How can a small helical protein cover an oily patch ringed with charges? That was the problem posed by this site on a GyrI-like small molecule binding domain-containing protein. Tyrosine and phenylalanine rings offered surface to bury, while the lysines, arginines and acidic residues around them needed either water or a polar partner.

The target sequence was: MEPEPHHTRKGASVMTQPAGFAPVLFKARKDPEIVEVPDTWCLTLSGVGAPESPAFQQAVEALYGLAYTLKFQQKAAGQDFKVPPLEGLWWSEPPEAFARTPREEWRWQLLIRMPEGITAEQVAATRGQAAAKKKNPRILDVAFERFAGGTAAQVLHVGPFSEEGPVIEQLHAFIAAQGYRLRGRHHEVYLSDFRRTPPEKLKTILRQPVEPAT

The starting minibinder, 64 residues long, was: MVELSKELKKEIEYIKEYIKEFQEKVKNGTATEEEIEDFNLFMFGTNMAFKILSDEEFLSLLYQ

In silico complex, binder last:
């Protein structure tokens, strides 16, 4: 996999960039499309509960705390990178019951993609250092793993999270029309700061892994 | 291995300069939609990270 290079920003001192991530990871069109998603290393953290819960907030903070510490270490070593958007997988048990599952029972896995060159040893050392500061115990639970890609259907949703239902239905209809069936879990890429962005302006990639129906 | 608080202070200075440069681009009308989105995500990520990496006083300076 050869990541597409990022543009160097003016004022360069913060933004000397190594090779970036494949653009397909963080771009989508308003019309549904089939894409091939590459495998990447990821920092991941799983949990249960509503997105507004303290458990979810602590997980986001743990992931970003670790991700930015790794970024600063890499920058000091001449291998800077841009921390990419937060992503989340969402499901219920059983998966078909999601619409009827109370929000406090929603299951999620949050992830931040990491560039090649970050090692499991580096991540383990960084977790230990951050945990010694005792600012967020969820940091110890963050995994570093190869996160599988593959064939997926995706569409850009612009608007409130609460209005995703019809867009997801459109996406699923597109999947069937293209000769695919659902695989794995519902996936979201958060292109907006959901705490500060007006709901009608939120941008979210809705991504559903797929496999041939036949 | 670099001492984290020394590197964090250097990153804070770079972030302040980046914010200043970006605010000037917005004021002059030269910031693209993509640059605005990138800036907002950068500010989000640093806000989350710095709740763990720094004290609350610095976080208040990064965000209005």
């Amino acid at each position: 996999m050869e990541p597409e290079p990022h543009h160097t920003r003016k004022g360069a001192s913060v933004m000397t960039q190594p090779a970036g991530f494949a653009p397909v990871l963080f771009k989508a069109r308003k019309d549904p499309e089939i894409v091939e998603v590459p495998d990447t290393w990821c920092l991941t953290l799983s949990g249960v509960g509503a997105p507004e819960s303290p458990a979810f907030q602590q997980a986001v903070e743990a992931l970003y705390g670790l991700a930015y510490t790794l970024k600063f270490q890499q920058k000091a070593a001449g291998q800077d990178f841009k921390v990419p958007p937060l992503e989340g997988l969402w499901w219920s048990e059983p998966p078909e019951a999601f619409a009827r599952t109370p929000r406090e029972e929603w299951r999620w896995q949050l992830l931040i993609r990491m560039p090649e060159g970050i090692t499991a040893e580096q991540v383990a050392a960084t977790r230990g250092q951050a945990a010694a500061k005792k600012k967020n115990p969820r940091i110890l639970d963050v995994a570093f793993e190869r996160f599988a890609g593959g064939t997926a259907a995706q569409v850009l949703h612009v608007g409130p999270f609460s209005e995703e239902g019809p867009v997801i239905e459109q996406l699923h209809a597109f999947i069937a029309a293209q000769g695919y069936r659902l695989r794995g879990r519902h996936h979201e890429v958060y292109l907006s700061d959901f705490r500060r962005t007006p709901p009608e302006k939120l941008k979210t990639i809705l991504r559903q892994p797929v496999e041939p129906a036949t | 291995m670099v001492e984290l608080s020394k590197e964090l202070k250097k990153e804070i200075e770079y972030i302040k300069e980046y914010i200043k440069e970006f605010q000037e681009k917005v004021k002059n009308g030269t910031a693209t939609e993509e640059e605005i989105e990138d800036f907002n995500l950068f500010m989000f990520g640093t806000n989350m990270a710095f709740k763990i990496l720094s004290d609350e006083e610095f976080l208040s300076l990064l965000y209005q």

All structures and binding effects described here came from computational prediction, and none from a laboratory test.

At the start, the binder's second helix laid Phe44, Met48 and Ala49 against the target's Tyr64, while its first helix set Leu8 and Glu11 against the target's Phe72. A script chose the substitutions, and each mutant was compared with its parent, the best design up to that point.

Following L41Q+M48Q, predicted binding to the target was enhanced. In the second helix, Leu41 had rested on the target's Leu191 and Ser192. After a shift in pose, Gln41 lay against Tyr64 and hydrogen-bonded to Tyr68 and the backbone of Val83 and Pro84. Gln48 kept methionine's contacts with the target's Glu61 and Tyr64 but left Val60. An amide can satisfy polar groups that leucine cannot, which may have helped, though neither substitution was tested alone. The double mutant became the parent.

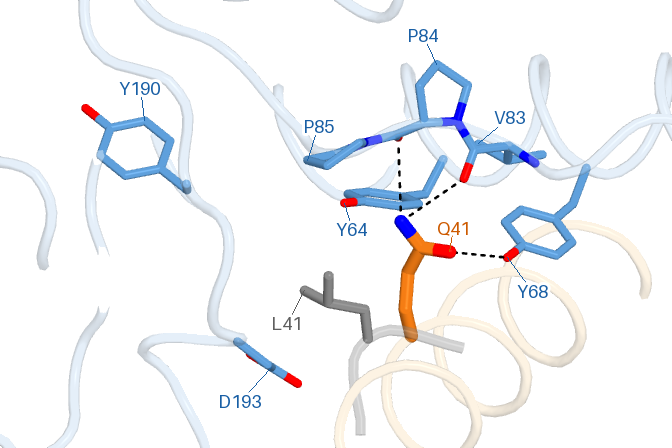
L41Q, with the old side chain in gray, the new one in orange and target residues, including Tyr64, Tyr68, Val83 and Pro84, in blue. These views use one predicted model apiece and draw its polar contacts as dashes; some don't hold up in repeat predictions, and the text doesn't count them.

Mutant Q48T showed diminished binding in the model. Gln48 had leaned on the target's Glu61 and Tyr64, but with threonine the binder could not be placed reliably. Threonine is short and branches next to the backbone, so it may have lacked reach or suited the helix poorly. Gln48 stayed.

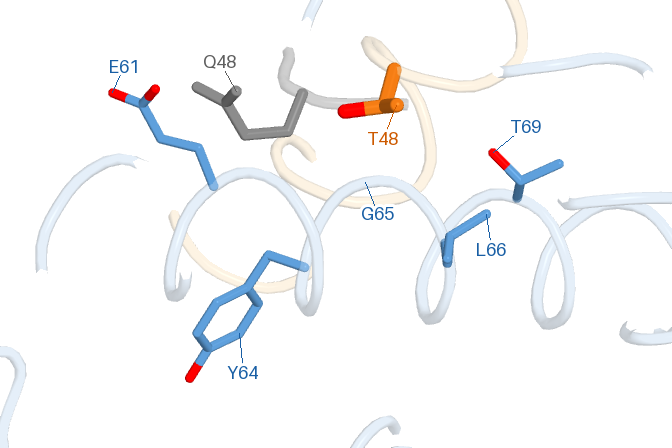
Q48T, laid onto the parent's pose, near target Glu61, Tyr64 and Gly65.

With I15V, binding was expected to stay level with the parent. Ile15, in the first helix, sat against the target's Phe72, which the smaller valine only grazed. Gln41 also lost its hydrogen bonds to the target backbone, suggesting that these were dispensable. The parent was kept.

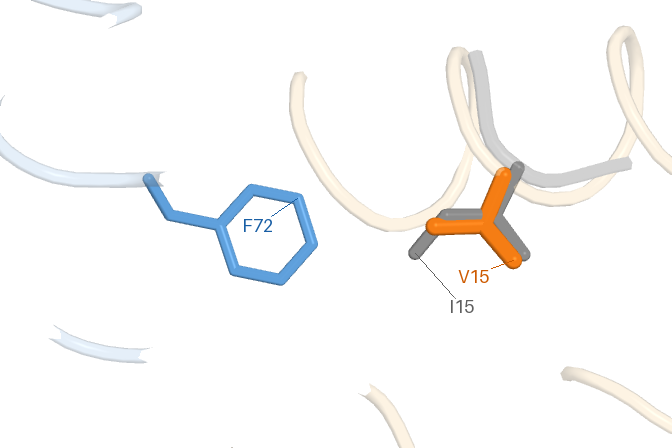
I15V beside target Phe72.

The complex bearing I52F was predicted to be tighter than the parent's. Ile52, in the loop after the second helix, had nestled among the target's Gly65, Leu66, Ala130 and Ile139. The binder moved, and Phe52 settled on Lys133 instead, perhaps because a flat ring pairs well with lysine's hydrocarbon stem. Binder Phe50 also reached target Phe72, while Glu11 lost its salt bridge to target Lys75. I52F was carried forward.

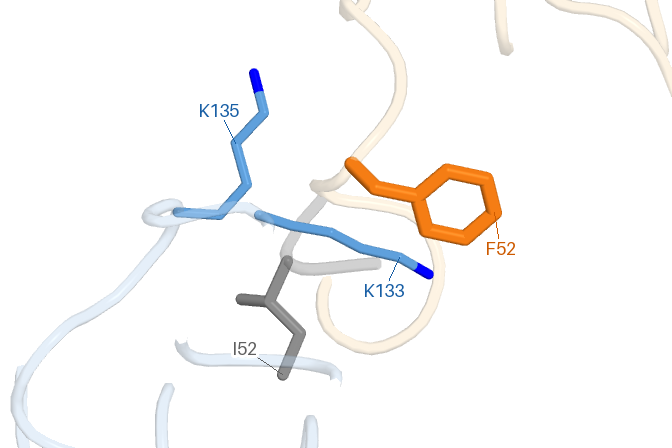
I52F, with the old binder laid onto the new pose, near target Lys133 and Lys135.

Following F44A, computed binding was sharply reduced. Phe44 had extended from the second helix to the target's Val60, Glu61, Tyr64 and Arg195, and without it no dependable pose emerged. Alanine's methyl group presumably left empty a space that the ring had filled. The substitution was dropped.

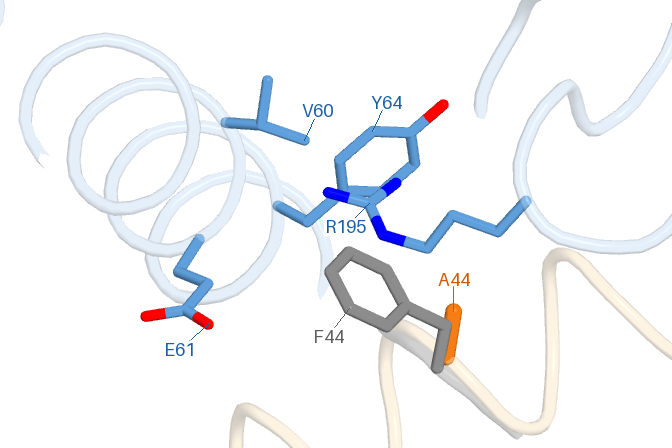
F44A, laid onto the parent's pose, among target Val60, Glu61, Tyr64 and Arg195.

Mutant L8N showed enhanced predicted binding. Leu8 no longer held a steady contact with the target, and asparagine made none either. Elsewhere, binder Glu21 and Thr46 gained contacts with target Ser13 and Tyr68, respectively, while Phe50 left Phe72. Nothing at position 8 explained the gain, but this mutant became the parent.

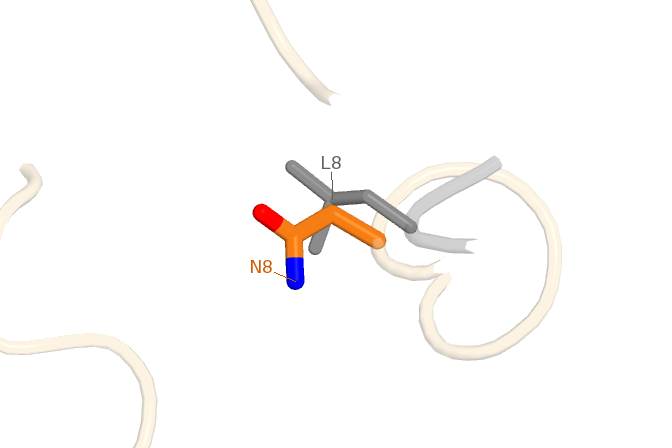
L8N, with no target residue close enough to be drawn.

With N40Y+F50L, binding was expected to fall far below the parent's. Both positions lay in the second helix. Tyr40 met the target's Arg196, as asparagine had, and position 50 traded a glancing contact with Phe72 for one with Lys134. The binder shifted, losing contacts with the target's Ser13, Met15 and Ser192 despite gaining one with Lys82. Either substitution could have been responsible, and neither was kept.

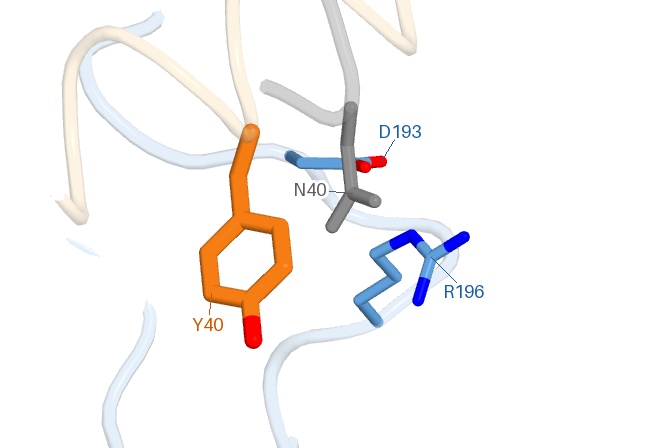
N40Y beside target Asp193 and Arg196.

The complex bearing Y18E+N47L was modelled as far tighter than the parent's. In the first helix, Tyr18 had touched the target's Met15, whereas Glu18 formed a salt bridge with Lys75, despite the like charge of nearby Asp80. In the second, Asn47 had lacked a steady partner, and Leu47 only brushed target Arg196. The pose changed, bringing binder Asn8 into hydrogen bonds with Lys134 and the backbone of Lys133. The new charge pair, leucine's preference for helices and the repositioning may all have contributed. Both substitutions passed into the parent.

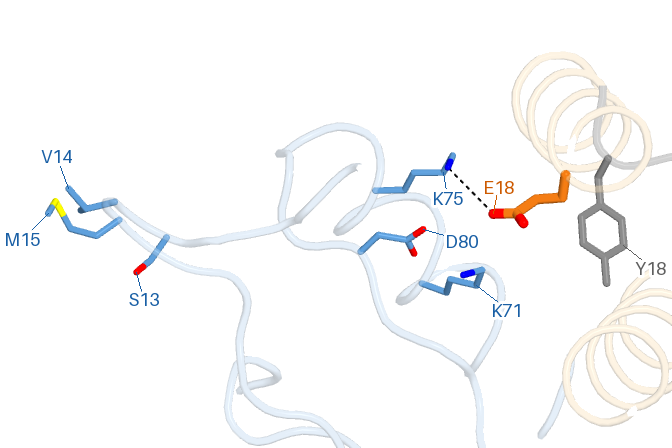
Y18E near target Met15, Lys71, Lys75 and Asp80.

Following F52H, predicted binding was greatly reduced. Phe52 had by now lain along the target's Lys134 and Lys135. Histidine touched Lys133 and Lys135, but the binder shifted and Asn8 lost its hydrogen bonds. The smaller, more polar ring was probably a poorer cover for the lysine stems, and Phe52 was retained.

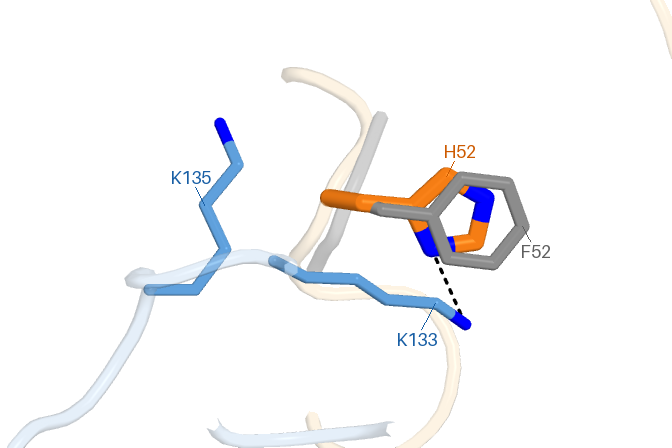
F52H, with the old binder laid onto the new pose, near target Lys133 and Lys135.

Mutant E11Q showed severely diminished binding in the model. Glu11 had rested on the target's Phe72 while forming salt bridges with Lys133 and Lys134. Glutamine kept the ring contact but lost the bridges, and Asn8 let go as the pose moved. Because the two side chains are nearly the same shape, the negative charge appeared to be what mattered. The parent stood.

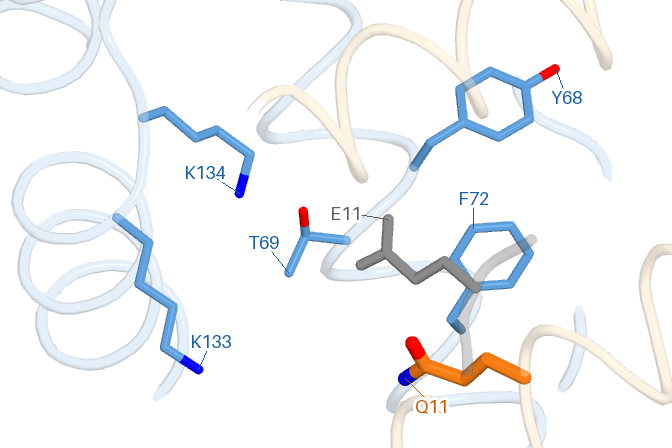
E11Q near target Phe72, Lys133 and Lys134.

With N8D+Q41L, binding was expected to match the parent's. Asp8 replaced asparagine's hydrogen bonds with salt bridges to the target's Lys133 and Lys134. Gln41 had been bonding to the backbone of target Tyr190 and Leu191; leucine gave that up, stayed on Pro85 and pressed against Leu191 and Ser192. Both exchanges may have been neutral, or one may have offset the other. Neither was adopted.

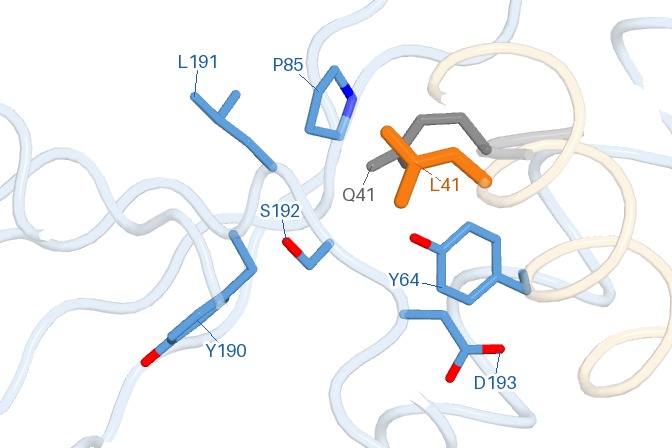
Q41L among target Pro85, Tyr190, Leu191 and Ser192.

The complex bearing K25H+F44R was predicted to be much looser than the parent's, and its pose was too uncertain to read. Lys25, in the first helix, had had no regular partner, while Phe44 had sat among the target's Tyr64, Asp193, Phe194 and Arg195. Given the F44A result, replacing that ring with a charged chain was the likelier cause, although K25H could not be cleared. Both were discarded.

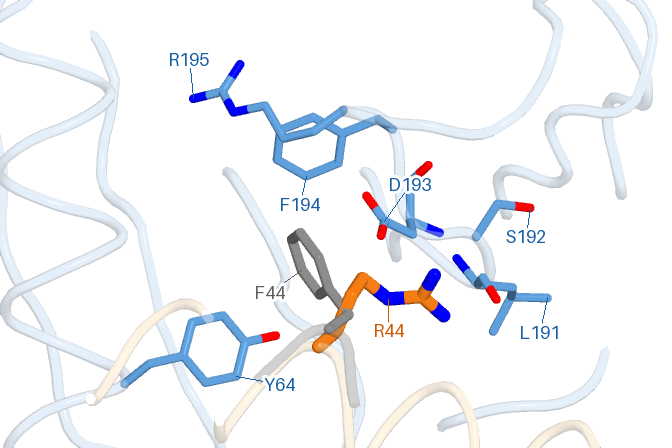
F44R, laid onto the parent's pose, among target Tyr64, Asp193, Phe194 and Arg195.

Following E21L, computed binding was essentially unaltered. Neither glutamate nor leucine engaged the target steadily from this first-helix position, so the extra hydrophobic surface apparently had nothing to cover. Glu21 remained.

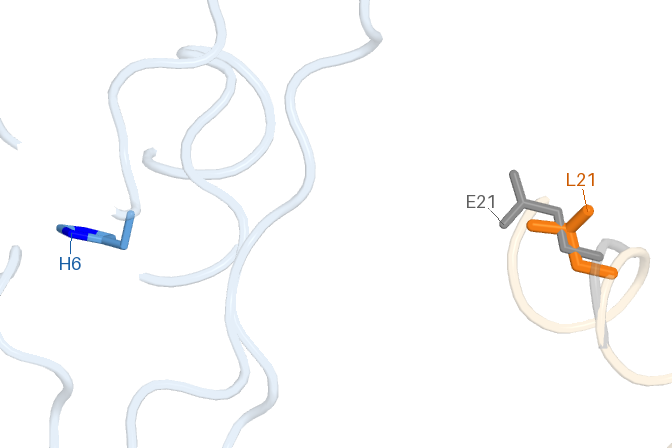
E21L near target His6.

Mutant E21Y+F50L showed greatly diminished predicted binding. Unlike glutamate, Tyr21 reached the target's Arg9 and Ser13, while Leu50 lost phenylalanine's faint touch on Lys134. The binder moved and Asn8 lost its hold. F50L had now appeared in two poor mutants, which cast suspicion on it without isolating it. The parent was unchanged.

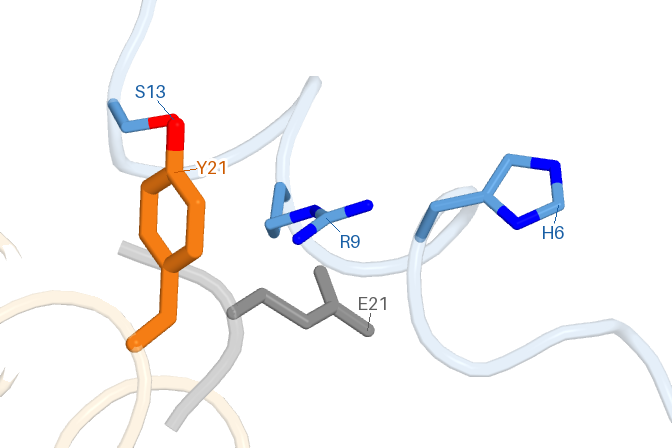
E21Y near target His6, Arg9 and Ser13.

With Q48H, binding was expected to remain about level. Gln48 had hydrogen-bonded to the target's Gln57 while lying over Val60 and Tyr64. Histidine preserved that packing, added Glu61 and Arg195, and hydrogen-bonded to Arg195 instead. One polar side chain with enough reach seemed able to stand in for another, and Gln48 was kept.

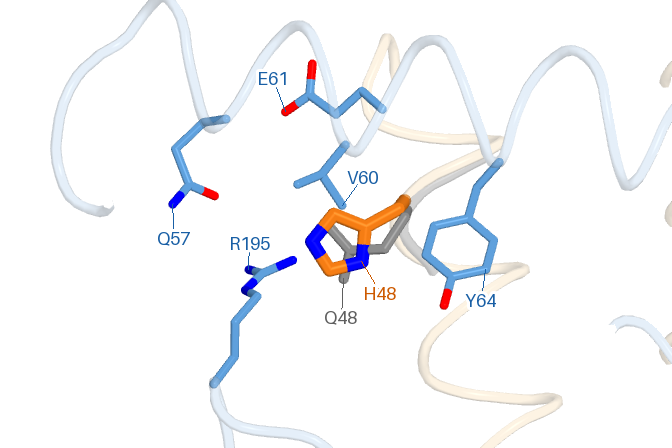
Q48H among target Gln57, Val60, Glu61, Tyr64 and Arg195.

The complex bearing E11Y was modelled as far looser than the parent's. Tyrosine contacted the target's Phe72 and Gln73 but could not replace the salt bridges to Lys133 and Lys134, and Asn8 again came away in a shifted pose. As with E11Q, losing the charge looked costly, and the mutant was set aside.

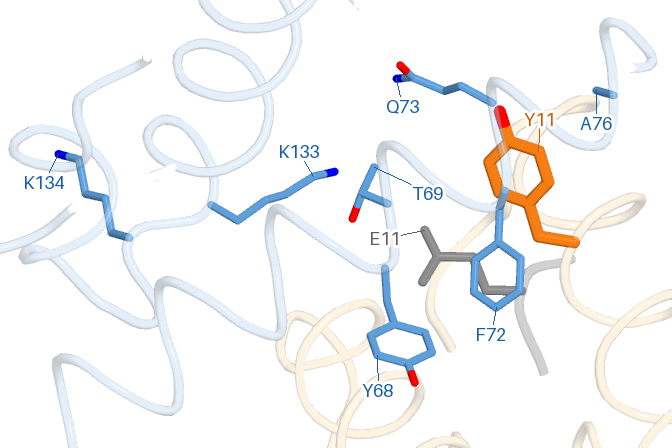
E11Y near target Phe72, Gln73, Lys133 and Lys134.

Following E11F+Q48M, predicted binding was steeply reduced, with no trustworthy placement of the binder. Phenylalanine removed the charge that had paired with the target's Lys133 and Lys134, and methionine removed the amide that had bonded to its Gln57. The earlier results at position 11 suggested that E11F could account for the loss, leaving the share of Q48M unknown. Neither was carried forward.

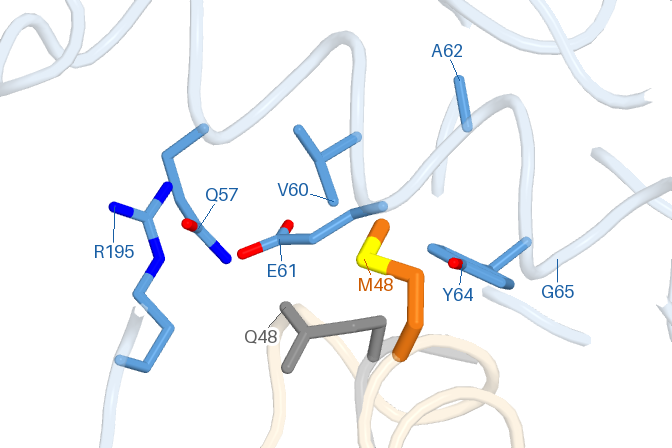
Q48M, laid onto the parent's pose, near target Gln57, Val60, Glu61 and Tyr64.

The best design overall was therefore L8N+Y18E+L41Q+N47L+M48Q+I52F, which had a confidently modelled interface and was predicted to bind far better than the start.

Its sequence was: MVELSKENKKEIEYIKEEIKEFQEKVKNGTATEEEIEDFNQFMFGTLQAFKFLSDEEFLSLLYQ

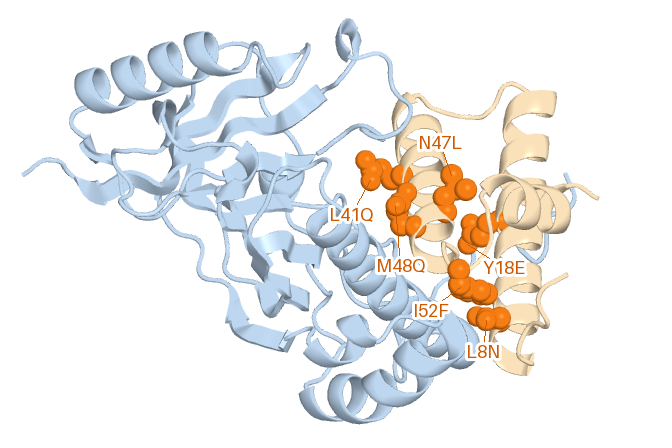
The whole final complex, with the target in pale blue, the binder in pale orange and the side chains that differ from the start as orange spheres.

Taken together, the predictions favored a binder that covered the target's rings and met its lysines with suitable partners. On the binder's second helix, Phe44 filled the space beside target Tyr64, Phe194 and Arg195, while Phe42, Thr46 and Ala49 covered Tyr68. Binder position 48 suited glutamine or histidine, each able to pack and hydrogen-bond at once. Position 41 accepted glutamine reaching for the target backbone, or leucine when accompanied by Asp8.

Around the target's Lys133, Lys134 and Lys135, the predictions favored a negative charge at binder position 11, a hydrophobic ring at 52 and a polar partner such as asparagine at 8. Glu18, facing target Lys75, and Leu47 were favored as a pair. The changes to avoid were neutralizing Glu11, removing the Phe44 ring, putting histidine at 52 and shortening position 48 to threonine, with weaker evidence against leucine at 50. Extra contacts alone were a poor guide, since several mutants gained some and were still predicted to bind far worse.